Interviewer: The target is the epsilon subunit of DNA polymerase III from Petrotogaceae, or possibly one domain of it: MLEIQNNVFLAFDLETTGLSPEYGDRIIEIAAIPIFNKKIKFKYSFHTLVNPMIFIPGEVSRFHKLNNEDVSQAPLLIDVFPRFKEYIDDSILVSHNAKMDLRFLDIAAKESGMFSIDNYYIDTLEVSKYFLESGPYNLEHLSNKFNLGINKFHRAWDDALATARLFQKYINLFSLKALENFIRKWGD

The starting design is a 63-residue minibinder: MTEQEKYFAYGEAAQANARKHNITFAEVIKRVDAGLYPGTPTSAPPRDGEEILREIYEESQRQ

This is the structural model for those sequences.
């Protein structure tokens, strides 16, 4: 089914106005970094801020250092989502706690008048819980545990890069063949 | 624009190039990393991959 040299794995992360897209929280930043042949391909990455058209609470702004002014000049989601969907094409998505991100993307698709993303994906949180004896399994802890070299979090680029490096680590520790058992399809 | 912002533009353009020429994103990455503009014979002298990405991006911007 999958061969390392023939597939792009795309590590991605979203920053949002909150945790609940069904209660009105929206995407404010998207980052995606391709992995091909076990190597991170920085020069082929995707990144954008997104204007959510809603207020960003002070607690959230202090957390990721993005304020309403930063995002008010960013493109609207209806303009961003088609670009992102075209960019990801048929790549195998990689995300830490992927169902959270994919729920935000489902709402983004609906609001953009487009079909949902239905790519195959691997959730590095799921992989972590399966292979590692104990937690914590959050991205910051795992970055420190495996010395991934990421010390800043809560911005989509840094979190996507940590996810990419974690995935590389898991390919080396467990093999890509074993990781294929964690490939899921969203939205079936 | 910054070096990083340039790579974001290059990334989208590279995927668009793959779709336009009915080849995969993986194939574009593989060829450019080998120093070959997509479609160039494999015997051609390798070029700088970033220059190739810039050319792909510039082509994507032509009217």
């Amino acid at each position: 089914m999958l061969e390392i040299q023939n597939n792009v794995f795309l590590a991605f992360d979203l920053e949002t106005t909150g945790l609940s897209p069904e209660y009105g929280d929206r995407i404010i930043e998207i980052a995606a970094i391709p992995i091909f042949n076990k190597k991170i391909k920085f020069k082929y990455s995707f990144h954008t801020l997104v204007n959510p058209m809603i207020f960003i609470p002070g607690e959230v702004s202090r957390f990721h250092k993005l304020n309403n002014e930063d995002v008010s000049q960013a493109p609207l989601l209806i303009d961003v989502f088609p670009r992102f969907k075209e960019y990801i094409d048929d790549s195998i998505l990689v995300s830490h706690n992927a169902k959270m991100d994919l729920r935000f993307l489902d709402i983004a698709a609906k609001e953009s008048g487009m079909f949902s993303i239905d790519n195959y994906y691997i959730d590095t949180l799921e992989v972590s819980k399966y292979f590692l004896e104990s937690g914590p399994y959050n991205l910051e802890h795992l970055s420190n545990k495996f010395n991934l070299g990421i010390n800043k979090f809560h911005r989509a680029w840094d979190d996507a890069l940590a996810t990419a490096r974690l995935f590389q680590k898991y390919i080396n520790l467990f093999s890509l063949k074993a990781l294929e058992n964690f490939i899921r399809k969203w939205g079936d | 624009m910054t070096e990083q912002e340039k790579y974001f533009a290059y990334g989208e353009a590279a995927q668009a190039n793959a779709r336009k020429h009915n080849i995969t994103f993986a194939e574009v990455i593989k060829r450019v990393d080998a120093g070959l503009y997509p479609g160039t014979p494999t015997s051609a002298p390798p070029r700088d991959g970033e220059e190739i990405l810039r050319e792909i991006y510039e082509e994507s911007q032509r009217q």

Where does it sit?

Designer: Its three helices cover the target's stretch from Lys41 to His47, along with Phe36, Tyr87, Trp157 and their neighbors. All structures and effects on binding here are model predictions, with no experiment behind them.

Interviewer: Take Q4R, F8V and S60A. In helix 1, Gln4 grazes the target's Trp157, and Phe8 lies against its Ser45, Phe46, His47 and Trp157. Ser60, in helix 3, has no lasting contact.

Designer: Predicted affinity rises sharply, making this the best design so far. Arg4 rests on the target's His47 and Trp157, despite the like charge of Arg155 nearby. The binder's Val8 keeps Ser45 and His47, while Ala60 stays clear. Removing the bulky ring may let the helix resettle: its Tyr7 gains the target's Phe42 and Trp157, though its Glu12 loses a salt bridge to Arg83. No single substitution can take the credit.

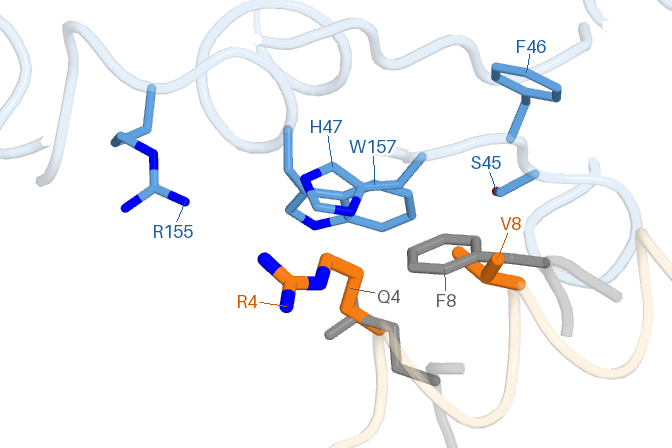
F8V and Q4R near the target's Ser45, His47 and Trp157, with old side chains gray, new ones orange and target residues blue. In every panel, a dashed line is a polar contact in that particular model; only those that persist from model to model count as bonds in the text.

Interviewer: What about R19S with L53A? Arg19 forms a salt bridge with the target's Glu86, and Leu53 leans on its Lys43 and Tyr44.

Designer: That design is far less likely to bind, by the model, which cannot place it reliably. There are no new contacts to read, but shortening both side chains plausibly costs a charge pair and a hydrophobic support.

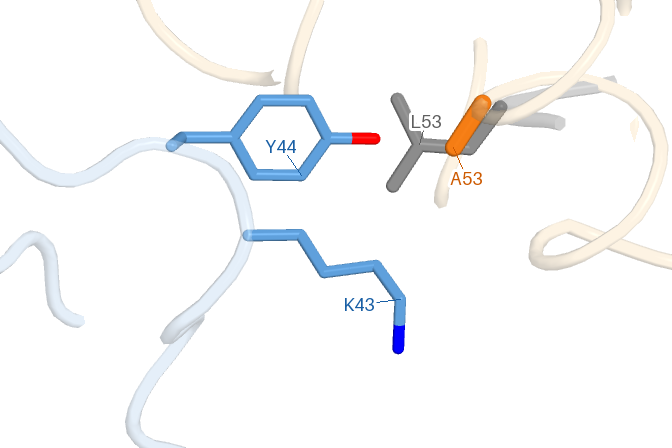
L53A beside the target's Lys43 and Tyr44.

Interviewer: And R4E with K30R? Arg4 lies on the target's His47 and Trp157; Lys30 touches its Phe36 and hydrogen-bonds to the backbone of Asn6.

Designer: The predicted effect is strongly negative. Glu4 only brushes Trp157, and Arg30 keeps Phe36 without the hydrogen bond. The binder's Gly11 also loses a backbone hydrogen bond to the target's Lys43. Removing the like charge near Arg155 apparently cannot offset these losses.

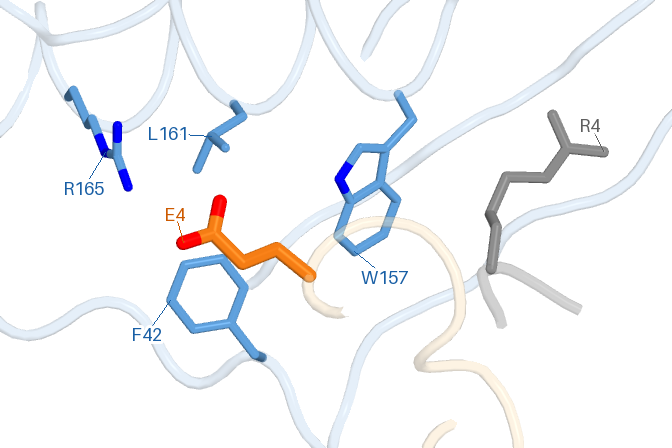
R4E with the target's Phe42, Trp157, Leu161 and Arg165, the old binder laid onto the new pose.

Interviewer: Consider V8Q and F25M. The binder's Val8 meets the target's Ser45 and His47, and Phe25, in helix 2, meets its Tyr44 and Tyr87.

Designer: The pair is expected to reduce affinity. Gln8 hydrogen-bonds to the His47 backbone but leaves Ser45, while Met25 keeps both tyrosines. The new bond may not repay the cost of taking a polar group out of water.

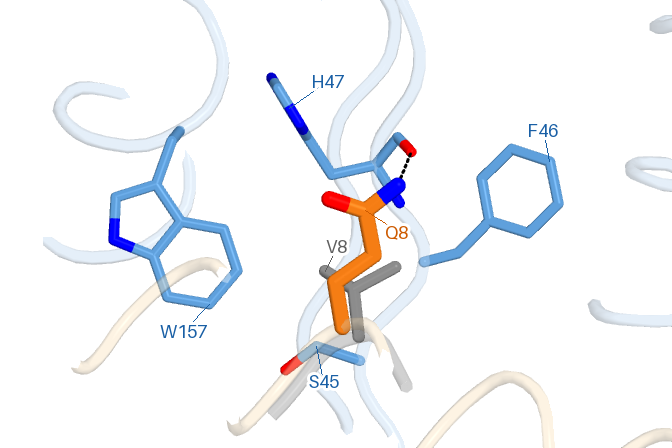
V8Q beside the target's Ser45, Phe46 and His47.

Interviewer: How do A14L and T24K fare? Ala14 faces the target's Tyr44, and Thr24, in a loop, touches its Asp89.

Designer: Predicted affinity falls steeply. Both keep their partners, and Lys24 forms no salt bridge with Asp89. Leucine might crowd Tyr44, but the contacts don't establish a cause.

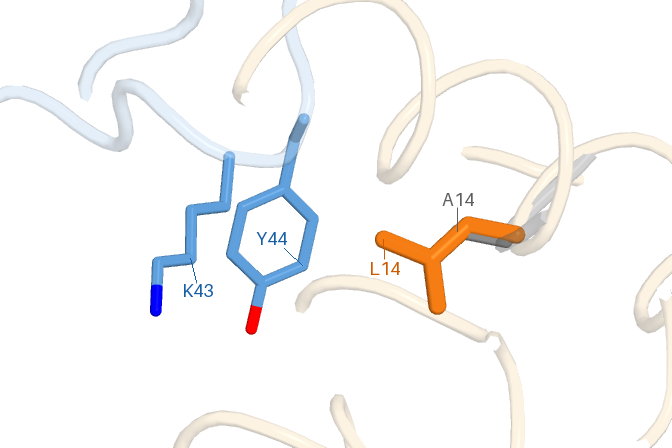
A14L beside the target's Lys43 and Tyr44.

Interviewer: Now K30R, V32F and E50D. Lys30 contacts the target's Asn6 and Phe36, Val32 skims its Tyr44, and Glu50 pairs with its Lys43.

Designer: Together they are expected to hurt badly. Phe32 lies against Tyr44 and Asp50 keeps the salt bridge, but Arg30 again misses the Asn6 backbone. That recurring loss suggests lysine's amine suits this spot better than arginine's broad tip.

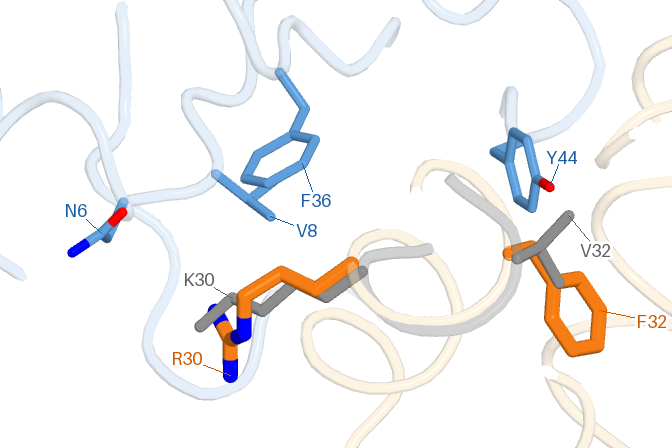
K30R and V32F near the target's Asn6, Phe36 and Tyr44.

Interviewer: What of R19M with V32I? Arg19 pairs with the target's Glu86, and Val32 is just within reach of its Tyr44.

Designer: The model makes binding much less likely. Ile32 stays marginal, and Met19 hardly reaches Glu86. Methionine offers length without charge, so the missing salt bridge is the likelier cause, which also fits the design with serine there.

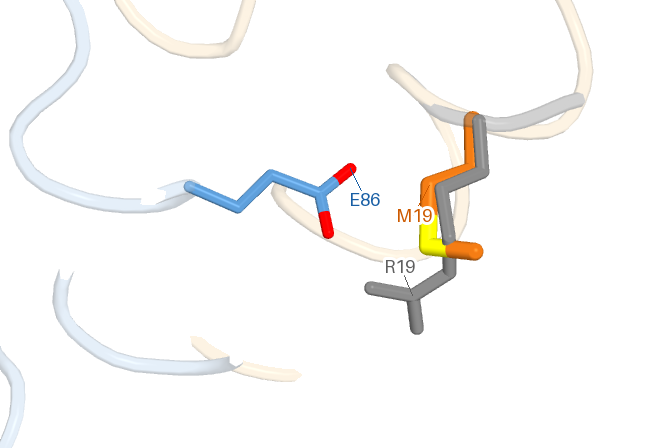
R19M beside the target's Glu86.

Interviewer: Then Q15L and L53Q, where Gln15 rests on the target's Tyr87 and Leu53 on its Lys43 and Tyr44?

Designer: Predicted affinity is about unchanged, so neither is kept. Leu15 shifts to Glu86. Gln53 holds both partners and adds a hydrogen bond to Tyr44, suggesting that a polar side chain of roughly leucine's size can serve there.

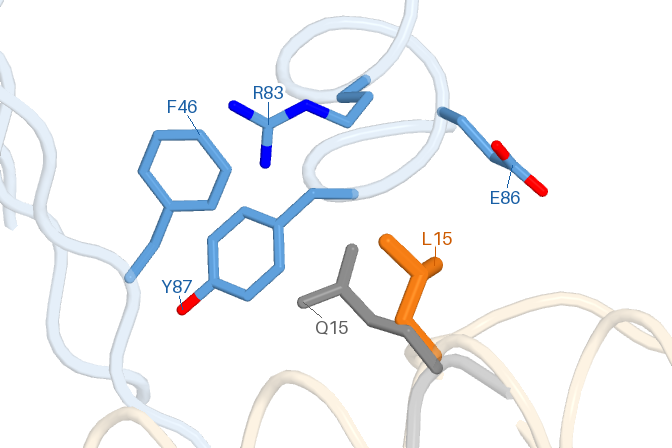
Q15L among the target's Arg83, Glu86 and Tyr87.

Interviewer: And Y10Q with A26L? Tyr10 touches the target's Lys43, and Ala26 the target's Val8.

Designer: The predicted effect is essentially neutral, and the best design so far stands. Gln10 still meets Lys43, while Leu26 extends to the target's Asp89, Asp90 and Ser91. Those are polar partners, which probably offer leucine little reward.

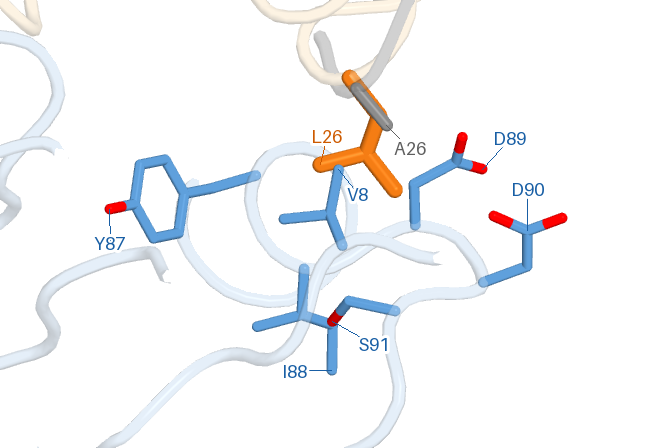
A26L near the target's Val8, Asp89, Asp90 and Ser91.

Interviewer: What happens with F25L and E55Q? Phe25 lies against the target's Tyr44 and Tyr87, while Glu55 makes no consistent contact.

Designer: They are expected to enhance affinity, and both are carried forward in the best design so far. Leu25 keeps only Tyr87, and Gln55 stays off the target. A compact hydrophobic residue may fit more easily, or removing a negative charge may matter; the contacts don't settle it.

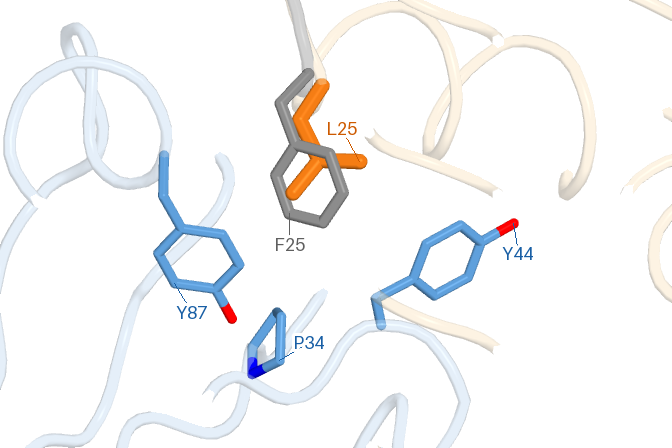
F25L near the target's Pro34, Tyr44 and Tyr87.

Interviewer: From there, take L25W, K30L and L53F. Leu25 touches the target's Tyr87, Lys30 its Asn6 and Phe36, and Leu53 its Lys43 and Tyr44.

Designer: Predicted affinity drops a long way. Trp25 spreads over the target's Val8, Leu10, Pro34, Tyr44 and Tyr87, and hydrogen-bonds to the Tyr87 backbone. Phe53 keeps its partners. But Leu30 cannot bond to Asn6, and the binder's Arg19 loses its salt bridge. The added bulk may push the binder out of position.

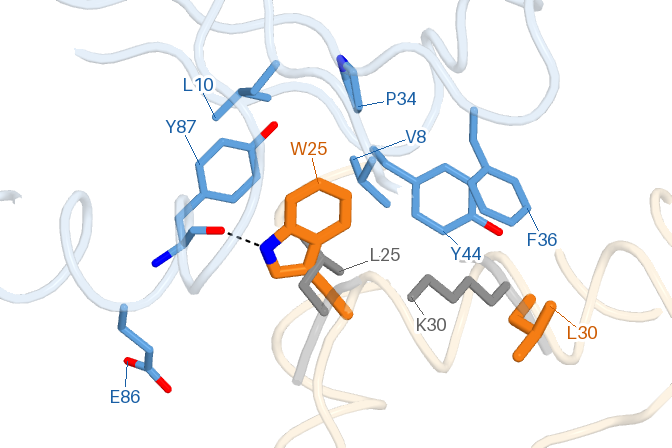
L25W and K30L near the target's Pro34, Phe36, Tyr44 and Tyr87.

Interviewer: How about V8T and I29Y? The binder's Val8 meets the target's Ser45 and His47. Ile29 sits among the target's Val8, Pro34, Phe36 and Tyr44.

Designer: The effect is predicted to be very negative. Thr8 hydrogen-bonds to the backbones of Ser45 and His47, and Tyr29 keeps the same neighbors. However, the binder's Tyr7 leaves the target's Trp157. A large ring in that hydrophobic hollow, or a polar residue at 8, may shift helix 1.

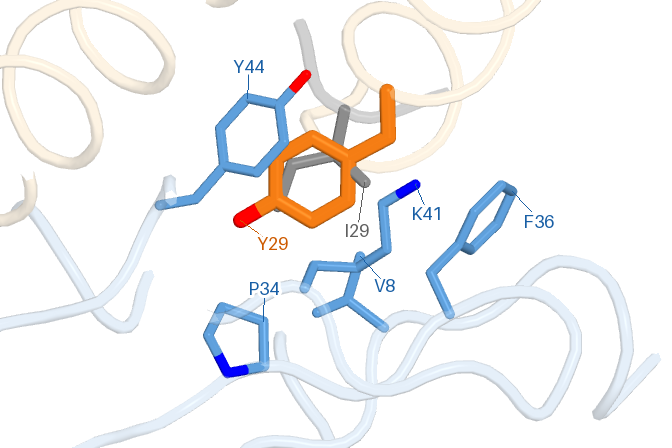
I29Y among the target's Val8, Pro34, Phe36 and Tyr44.

Interviewer: And Y7F, V8N and L53Y? Tyr7 touches the target's Phe42, Lys43 and Trp157, the binder's Val8 touches Ser45 and His47, and Leu53 touches Lys43 and Tyr44.

Designer: This design is much less likely to bind, by the model. Phe7 and Tyr53 retain their partners, while Asn8 trades valine's packing for a hydrogen bond to the His47 backbone. Glutamine, threonine and asparagine all make that bond with no predicted benefit, hinting that the spot prefers nonpolar contact.

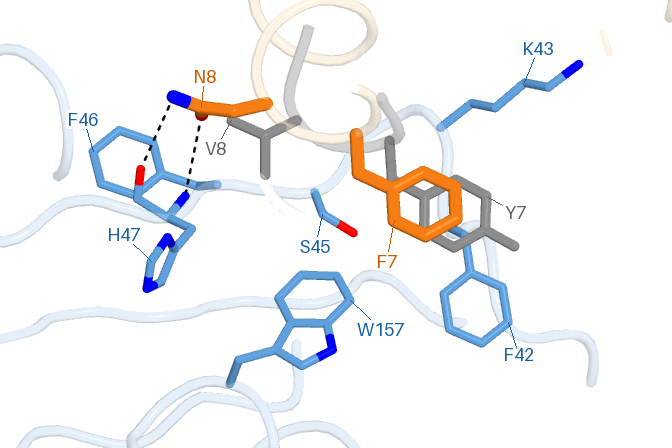
Y7F and V8N near the target's Phe42, Ser45, His47 and Trp157.

Interviewer: Consider R4I, Y10M and V28T. Arg4 lies on the target's His47 and Trp157, Tyr10 meets its Lys43, and Val28 grazes its Tyr44.

Designer: Predicted affinity falls. Met10 and Thr28 make much the same contacts as before. Ile4 keeps Trp157 but loses His47, as glutamate did, so arginine's reach across both rings may outweigh its repulsion from Arg155.

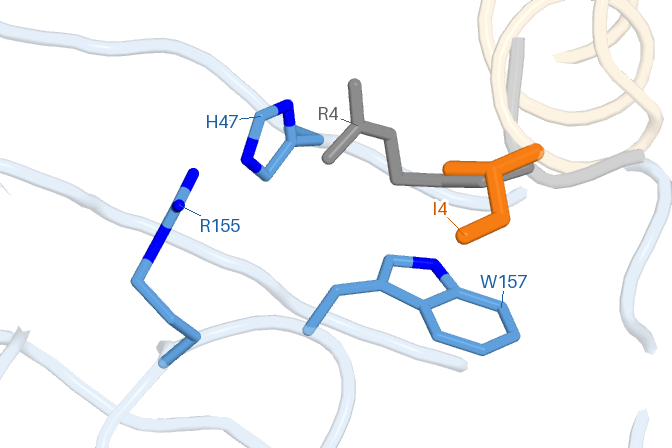
R4I near the target's His47, Arg155 and Trp157.

Interviewer: What about Y7W and I29N? Tyr7 rests on the target's Phe42, Lys43 and Trp157, and Ile29 fills the hollow by its Pro34 and Phe36.

Designer: They are expected to hurt severely, and the model finds no dependable placement. Tryptophan may be too large, or asparagine too polar for that hollow; the two can't be separated.

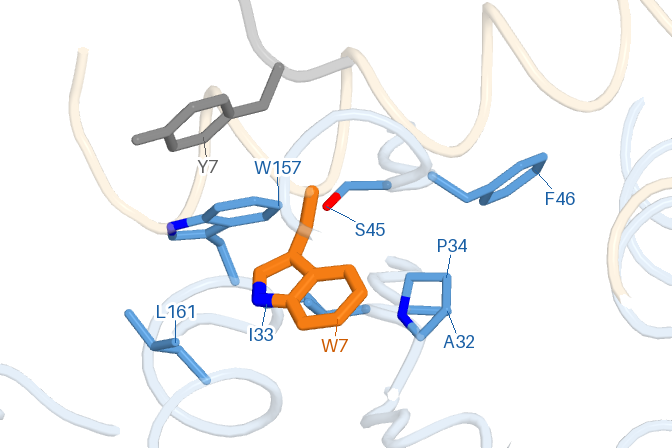
Y7W near the target's Ser45, Phe46 and Trp157, the variant laid onto the earlier design's pose.

Interviewer: And I29F with K30H? Ile29 occupies that hollow, and Lys30 contacts the target's Phe36 and the backbone of its Asn6.

Designer: The predicted effect is heavily negative, again with the binder's position uncertain. Phenylalanine could overfill the hollow, as tyrosine may, and histidine is probably too short to reach Asn6.

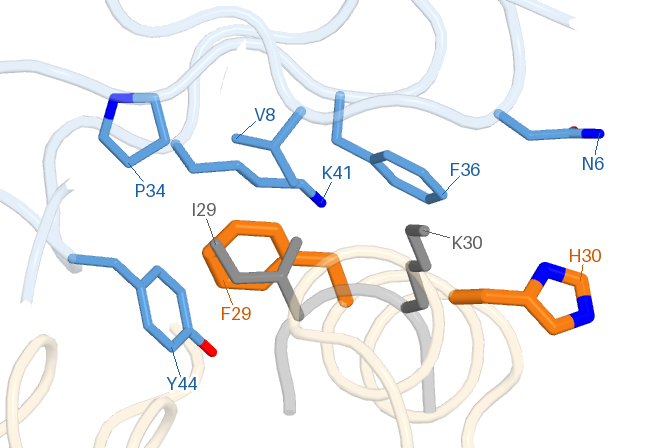
I29F and K30H near the target's Asn6, Pro34, Phe36 and Tyr44.

Interviewer: How do D33E and E50K do? Asp33 touches the target's Phe36, hydrogen-bonds to its Asn37 and pairs with its Lys41. Glu50 pairs with its Lys43.

Designer: Affinity is expected to go down. Glu33 keeps Phe36 and the Lys41 salt bridge, but swaps its hydrogen bond from Asn37 to Tyr44. Lys50 loses contact with the target, probably because a positive charge cannot pair with Lys43.

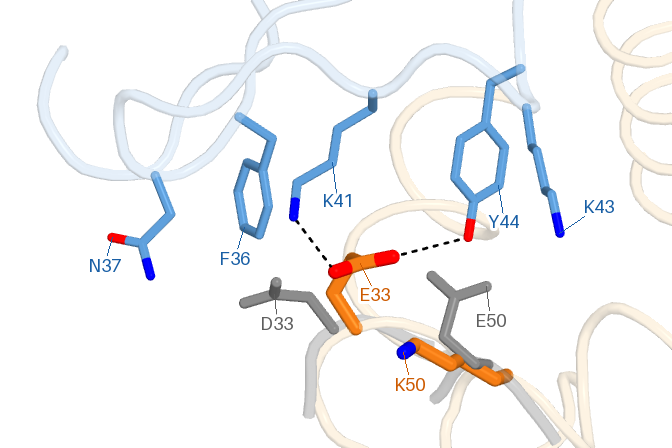
D33E and E50K near the target's Asn37, Lys41, Lys43 and Tyr44.

Interviewer: What of I29V with L53Y? Ile29 touches the target's Val8, Pro34, Phe36 and Tyr44, and Leu53 its Lys43 and Tyr44.

Designer: Predicted affinity falls markedly. Val29 no longer reaches Pro34, and may underfill the hollow. Tyr53 keeps its partners, but every design with a ring there fares poorly, so it may share the blame.

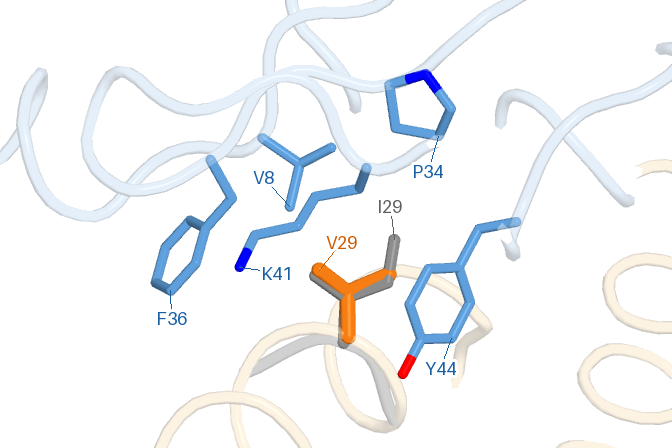
I29V among the target's Val8, Pro34, Phe36 and Tyr44.

Interviewer: Which design comes out best overall?

Designer: The one combining Q4R, F8V, F25L, E55Q and S60A. It is far more likely to bind than the start, by the model, and its interface is predicted with confidence.

Its sequence is: MTEREKYVAYGEAAQANARKHNITLAEVIKRVDAGLYPGTPTSAPPRDGEEILRQIYEEAQRQ

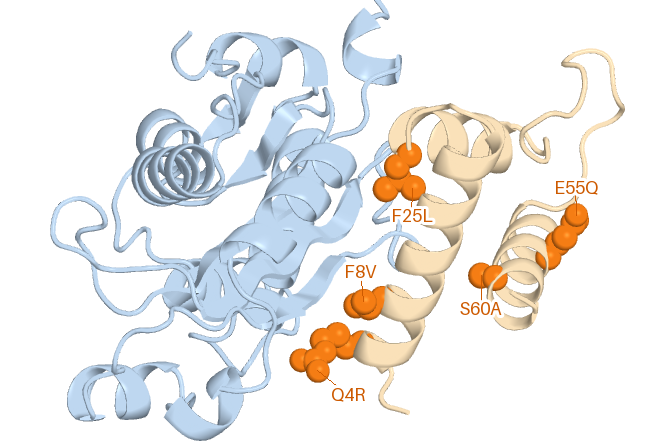
The final complex, with the target pale blue, the binder pale orange and side chains that differ from the start as orange spheres.

Interviewer: So what does this target want from a binder?

Designer: Substitutions come in groups, so each preference is an inference. In helix 1, the predictions favor Arg4 across the target's His47 and Trp157, Tyr7 against its Phe42, Lys43 and Trp157, and a small nonpolar residue at 8. Gly11 bonds to the target's Lys43 backbone, and Ala14 stays small beside its Tyr44. In helix 2, they favor leucine at 25 against the target's Tyr87, isoleucine at 29 in its hydrophobic hollow, and lysine at 30 reaching its Asn6 backbone.

They also favor opposite charges: the binder's Arg19, Asp33 and Glu50 facing the target's Glu86, Lys41 and Lys43. Binder positions 10, 15 and 26 look more tolerant, and 53 accepts leucine or glutamine. The predictions argue against polar residues at 8, replacing Ile29 or Lys30, breaking the salt bridges, and adding bulky rings at 25 or 53 just to gain contact.